Researcher: The target is a DUF3846 domain-containing protein from Hymenobacter: MNATLYLPHQSPRAVSVEGLTLPDPTTGLVRIPEPVPALMGCPRGLVDVLASGPQYVAYSVFDCEGKINQAAMVALAEASGVGFELDDEDTILCGPVLVVTSS

The starting nanobody, numbered sequentially along its chain, is: EVQLLESGGGEVQPGGSLRLSCAASGFPFSDFRMSWYRQAPGKQREWVSTISRGSYTKYAESVKGRFTISRDNAKNTLYLQMSSLRAEDTAVYYCARRNYYFDFSRKGDLHVWGQGTLVTVKP

Folding the sequences together gives this model.
Amino acid sequence: MNATLYLPHQSPRAVSVEGLTLPDPTTGLVRIPEPVPALMGCPRGLVDVLASGPQYVAYSVFDCEGKINQAAMVALAEASGVGFELDDEDTILCGPVLVVTSS
Amino acid sequence: EVQLLESGGGEVQPGGSLRLSCAASGFPFSDFRMSWYRQAPGKQREWVSTISRGSYTKYAESVKGRFTISRDNAKNTLYLQMSSLRAEDTAVYYCARRNYYFDFSRKGDLHVWGQGTLVTVKP
């Protein structure tokens, strides 16, 4: 299991996986782990599940002030094979993004 | 299986109000952001509003001040209170939850969609 924190205008960095989980492999269900708000530097209520699957989960901060996280968008596009549409306000990534993968 | 079931659509006069509901099942509703989209005849589906798991909200400019998104996590239900309705609001309204980018069964579609509920604002 690997966890990478993407901050706008910074290089991605590995963070501790302690207390983190991946989605249920059968259902894809996600409960936001206790460490996630602190890792992202925001209240728990602003933590958003951006994407998840059996081997992957991405968290974002809801309604973060306008700093587009291009590095996170590129990383998720490479990992998923799905491009982001910059003109869809529901898909643009701003602020911190935490990406957890199985390996 | 993820399911989203919209209701509450109908015909209204300009200036009227409607409340849409979306019953959600098959996922931990309280942990996810939820959205409303709409599609008018002959147009592409457009984003209307989103609510975070913590009930923070954002709106498309065209509906700000007229629509209110809300959620009831105990009932797994998403709402859209629509007021001051205009002819331009006539559309099929869809409840949406974001698909996982890695869920290849939904590759190319960023949301799970309900079947929609029709809102008609008469001239």

All structures and effects on binding here are computed rather than measured.

Suppose the binder receives Pro28Thr/Tyr100Arg. What happens to its binding?

Modeller: It probably weakens. In the parent sequence, Pro28 in CDR1 rests against target Leu29, and Tyr100 in CDR3 against target Ala51. The mutant has no reliable pose, and neither mutation can be blamed separately.

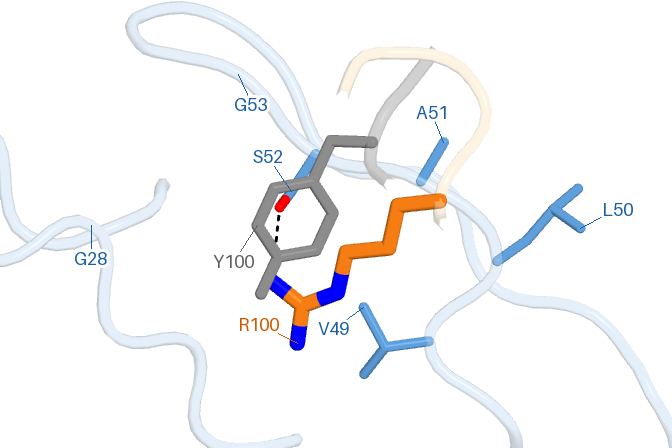
Tyr100Arg is shown near target Val49, Leu50 and Ala51, with the old side chain gray, the new one orange and target residues blue. Only one of the repeated predictions is pictured each time, with dashes for its possible hydrogen bonds; a bond that most other predictions lack is treated as absent in the text.

Researcher: Does Thr50Phe favour or disfavour binding?

Modeller: It is predicted to disfavour binding. Thr50 in CDR2 touches target Phe62 and hydrogen-bonds to target Asp90. The new arrangement is uncertain, but phenylalanine lacks the hydroxyl and may be too bulky.

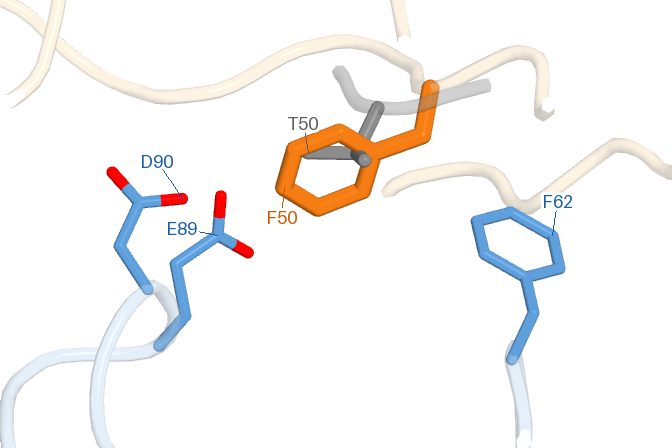
Thr50Phe is shown with target Phe62, Glu89 and Asp90.

Researcher: Does Asp31Gln/Thr57Val outperform the parent sequence?

Modeller: No, predicted performance is on par. Binder position 31 goes from grazing target Arg31 to grazing Val30, while binder position 57 only brushes target Phe62 and Asp63 either way. Such marginal contacts probably contribute little.

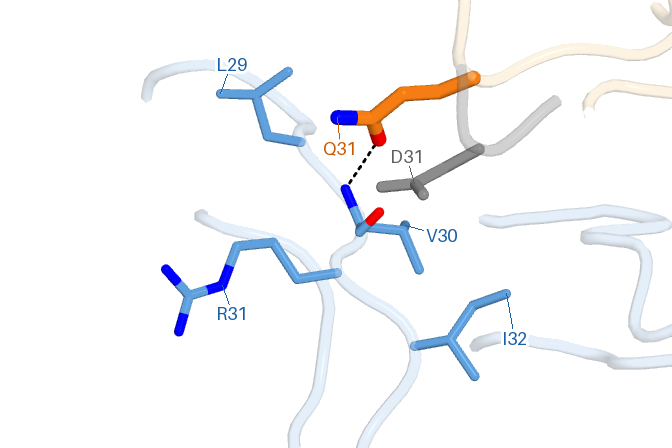
Asp31Gln is shown beside target Leu29, Val30 and Arg31.

Researcher: Tell me if Thr50Ile/Arg53Gly compromises binding.

Modeller: Yes, predicted binding suffers. These CDR2 mutations remove the hydroxyl that bonds to target Asp90 and the side chain lying against target Ile32. Either loss could matter, but the design cannot be placed reliably.

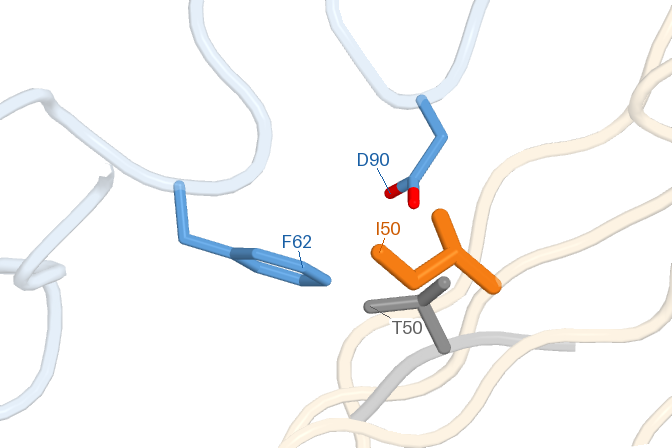
Thr50Ile is shown with target Phe62 and Asp90.

Researcher: If built, would Lys58Thr beat the parent sequence?

Modeller: Probably not; it would fall short. Lys58 in CDR2 contacts target Phe62 and hydrogen-bonds to the backbone of target Glu89. Threonine may be too short to reach them, though no dependable pose confirms this.

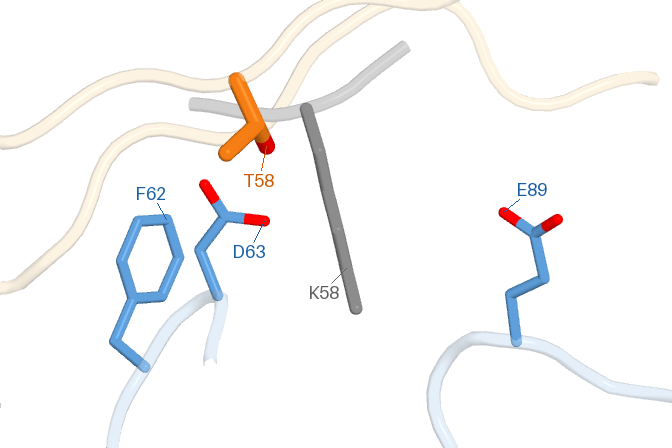
Lys58Thr is shown with target Phe62, Asp63 and Glu89.

Researcher: Does Arg53Tyr improve affinity?

Modeller: No, predicted affinity is steady. Tyrosine keeps the contact with target Ile32 and adds a hydrogen bond to the backbone of target Arg44. CDR3 also gains contacts, so the lack of benefit is unexplained.

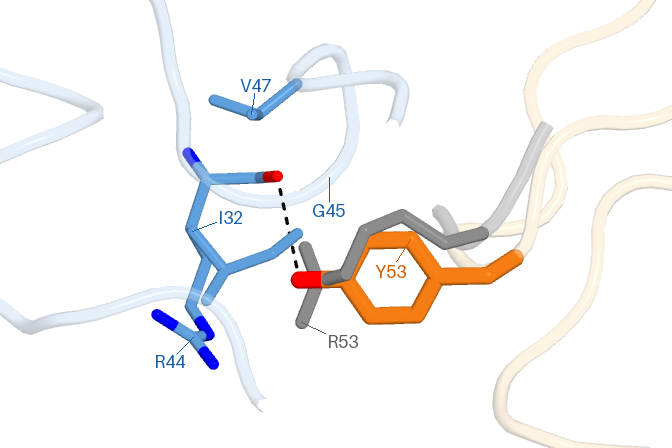
Arg53Tyr is shown with target Ile32 and Arg44.

Researcher: Suppose Ser52Trp/Leu110Ile is introduced. What happens?

Modeller: Binding probably weakens. Binder Ser52 sits against target Phe62, and Leu110 in CDR3 against target Val82 and Thr91. Tryptophan might crowd its site, but the pose is unresolved and isoleucine could also contribute.

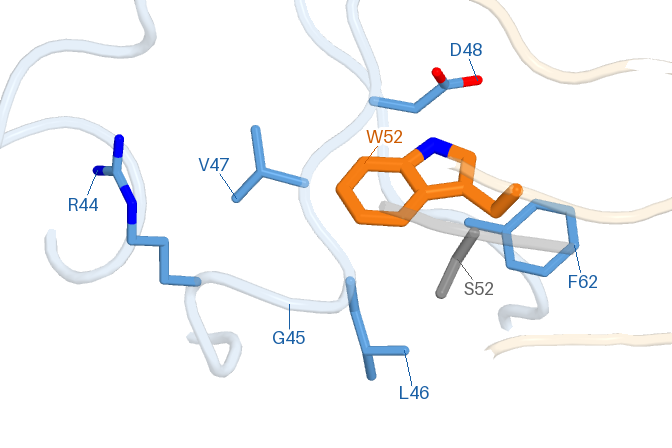
Ser52Trp is shown with target Gly45, Asp48 and Phe62.

Researcher: Does Ser52Val alone favour or disfavour binding?

Modeller: It disfavours binding in the prediction. No trustworthy pose emerges, but a branched, nonpolar side chain may fit poorly where serine meets target Phe62.

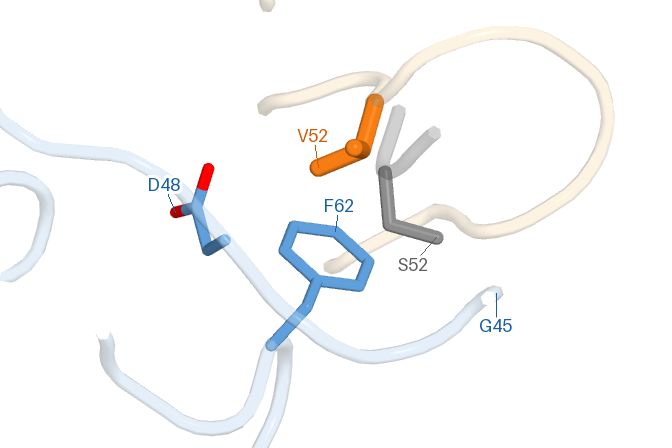
Ser52Val is shown with target Gly45, Asp48 and Phe62.

Researcher: Does Asp31Tyr/Phe102Arg outperform the parent sequence, which is still the starting nanobody?

Modeller: Yes, it is predicted to, and both mutations carry forward. Where aspartate only grazes target Arg31, binder Tyr31 lies against target Leu29 and Val30. In CDR3, Arg102 contacts target Val82, replacing phenylalanine's faint touch on target Tyr56. The tyrosine ring and arginine's long stem may both cover nonpolar surface, though their shares are unknown.

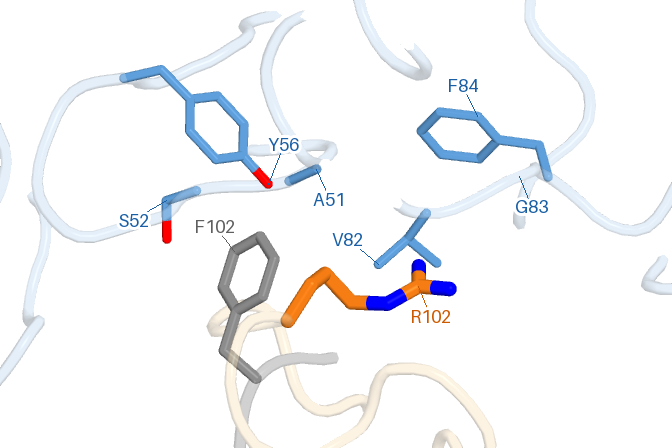
Phe102Arg is shown near target Tyr56 and Val82, with the old binder laid onto the new pose.

Researcher: Tell me if Ser52Phe/Asp103Glu/Arg106Gly compromises binding.

Modeller: Yes, predicted binding is far worse, with no credible pose. In the parent sequence, Ser52 meets target Phe62, Arg106 meets target Val82, and Asp103 has no steady partner. Crowding by phenylalanine and loss of the arginine are both plausible causes.

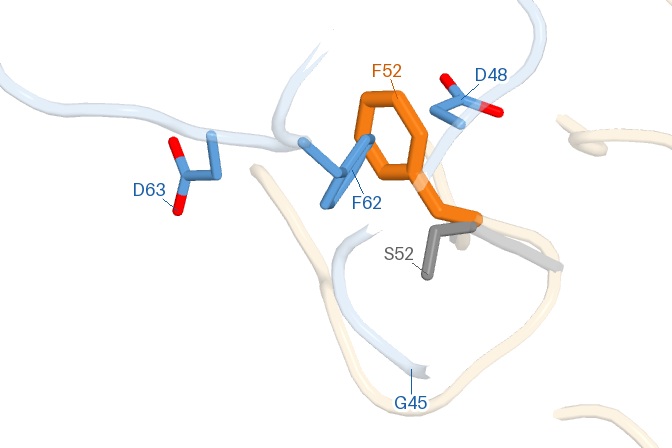
Ser52Phe is shown near target Gly45 and Phe62, with the variant laid onto the earlier pose.

Researcher: If built, would Ser52Asn beat the parent sequence?

Modeller: Most likely, yes, and it is kept. Asparagine preserves the contact with target Phe62 and adds a hydrogen bond to the backbone of target Gly45. Binder Arg33 also settles against that phenylalanine. A compact amide apparently offers polar reach that serine and valine lack.

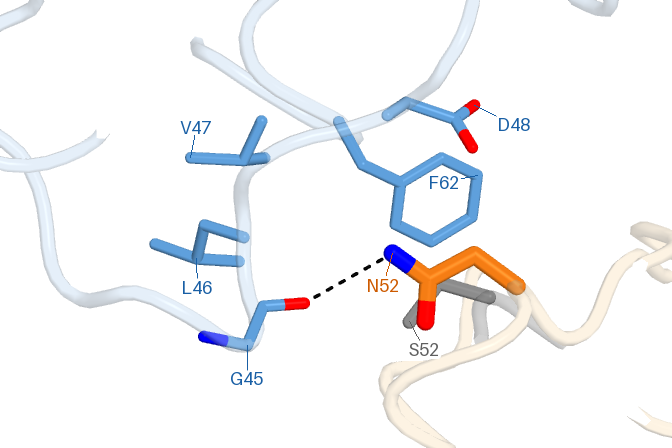
Ser52Asn is shown with target Gly45, Asp48 and Phe62.

Researcher: Does Tyr100Ser/Tyr101Trp improve affinity?

Modeller: No, predicted affinity drops. Binder Tyr100 contacts target Val49 and pairs backbone to backbone with target Ser52, whereas Ser100 merely brushes the latter. Binder Trp101 keeps tyrosine's contact with target Gly28 and spreads over target Ser52, Gly53 and Pro54. The pose shifts, and the wider coverage may not repay the lost pairing.

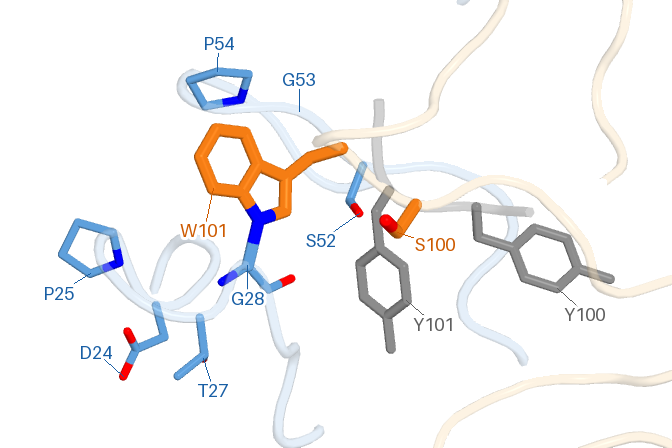
Tyr100Ser/Tyr101Trp is shown with target Gly28, Ser52, Gly53 and Pro54.

Researcher: Suppose Pro28Asp/Arg98Tyr/His111Tyr is introduced. What happens?

Modeller: Binding likely improves, and all three mutations join the parent sequence. Binder Asp28 largely gives up proline's contact with target Leu29. In CDR3, position 98 trades a salt bridge to target Asp90 and contact with Thr91 for a hydrogen bond to the target's Leu50 backbone. Binder Tyr111 bonds to target Asp90, as histidine does. Elsewhere, binder Tyr31 gains contact with target Arg31, and binder Arg102 with target Phe84. The overall fit may be better, but no single mutation can take the credit.

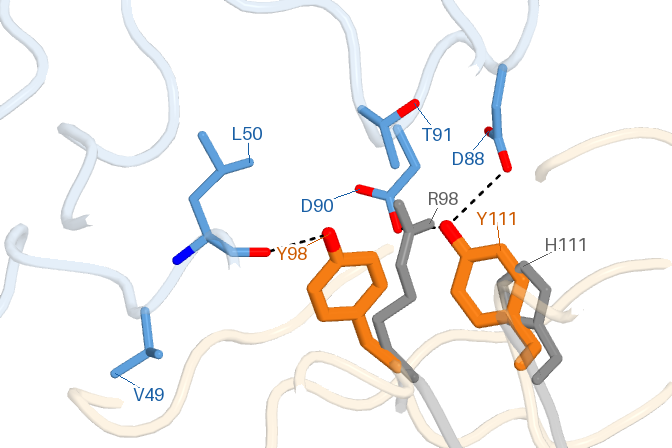
Arg98Tyr/His111Tyr is shown with target Leu50, Asp90 and Thr91.

Researcher: Does Tyr100Leu favour or disfavour binding?

Modeller: It is predicted to disfavour binding. Leucine retains the contact with target Val49 and the backbone pairing with target Ser52, so local contacts don't explain the drop. Packing lost elsewhere, on target Arg31, Phe62 and Phe84, may contribute.

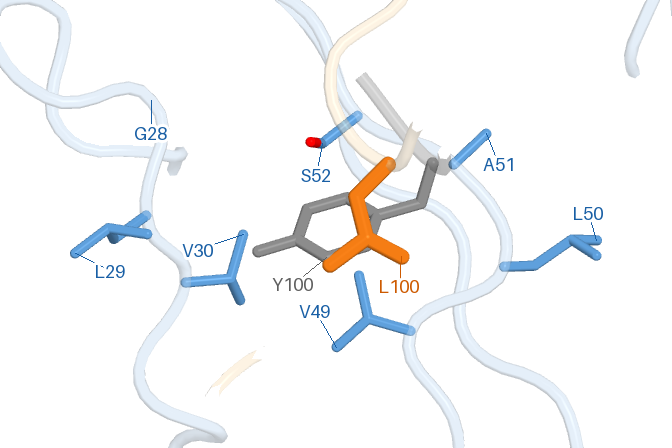
Tyr100Leu is shown with target Val49, Ala51 and Ser52.

Researcher: Does Tyr100Ser alone outperform the parent sequence?

Modeller: No, they are predicted to be on par. Serine also holds target Val49 and the backbone pairing with target Ser52, so the ring seems dispensable. That casts suspicion on Tyr101Trp in the earlier pair, although the parent sequence differs.

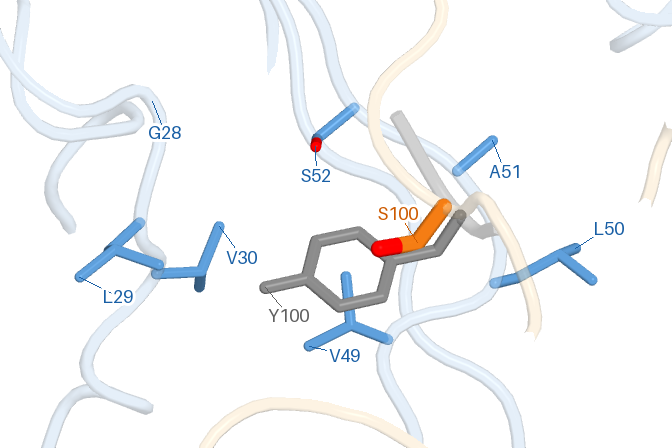
Tyr100Ser is shown with target Val49, Ala51 and Ser52.

Researcher: Tell me if Phe104Leu compromises binding.

Modeller: No, predicted binding is intact, and the parent sequence stays as it is. Phe104 in CDR3 covers target Ser80 and Gly81, while leucine reaches only Ser80. A smaller hydrophobic side chain seems sufficient here.

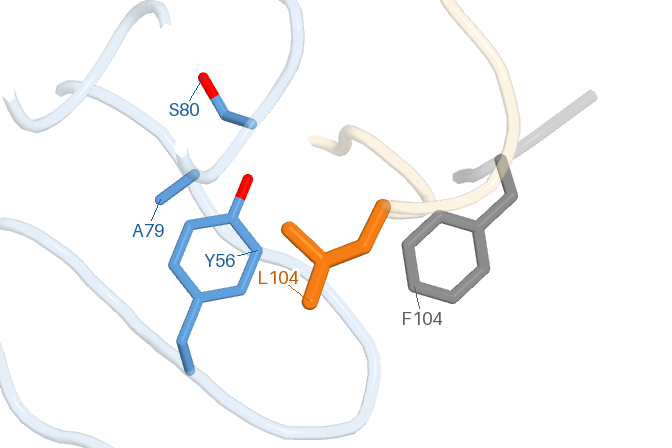
Phe104Leu is shown near target Tyr56, Ala79 and Ser80, with the old binder laid onto the new pose.

Researcher: Which design ranks highest overall?

Modeller: The one carrying Pro28Asp/Asp31Tyr/Ser52Asn/Arg98Tyr/Phe102Arg/His111Tyr. It is predicted to bind far better than the start, with moderate confidence in its interface. Its sequence is: EVQLLESGGGEVQPGGSLRLSCAASGFDFSYFRMSWYRQAPGKQREWVSTINRGSYTKYAESVKGRFTISRDNAKNTLYLQMSSLRAEDTAVYYCARYNYYRDFSRKGDLYVWGQGTLVTVKP

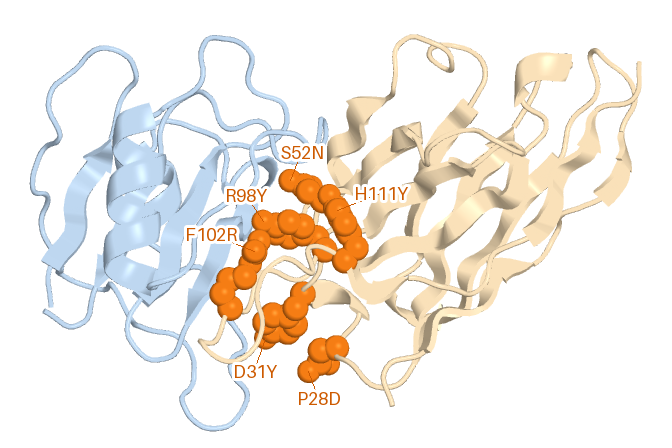
The whole complex is shown with the target pale blue, the binder pale orange and side chains that differ from the start as orange spheres.

Researcher: What does this target want from a binder?

Modeller: The predictions favour surrounding target Phe62 with binder Arg33, Thr50, Asn52, Tyr56 and Lys58. The target's acidic groups take charged or hydrogen-bonding partners: Asp48 pairs with binder Arg33, Asp88 with binder Tyr37, and Asp90 with binder Ser35, Thr50 and Tyr111. The clearest binder preferences are a small hydroxyl side chain at 50, a compact amide at 52 and a long lysine at 58.

Favoured only in combinations are binder Tyr31 over target Leu29 and Val30, binder Tyr98 reaching the target's Leu50 backbone, and binder Arg102 against target Phe84. Binder positions 100 and 102 also pair with the backbone of target Ser52, and either tyrosine or serine serves at 100.

The predictions argue against phenylalanine at binder position 50, valine at 52, threonine at 58 and leucine at 100. Aromatic residues at 52 and tryptophan at 101 also look risky, though they appear only alongside other mutations.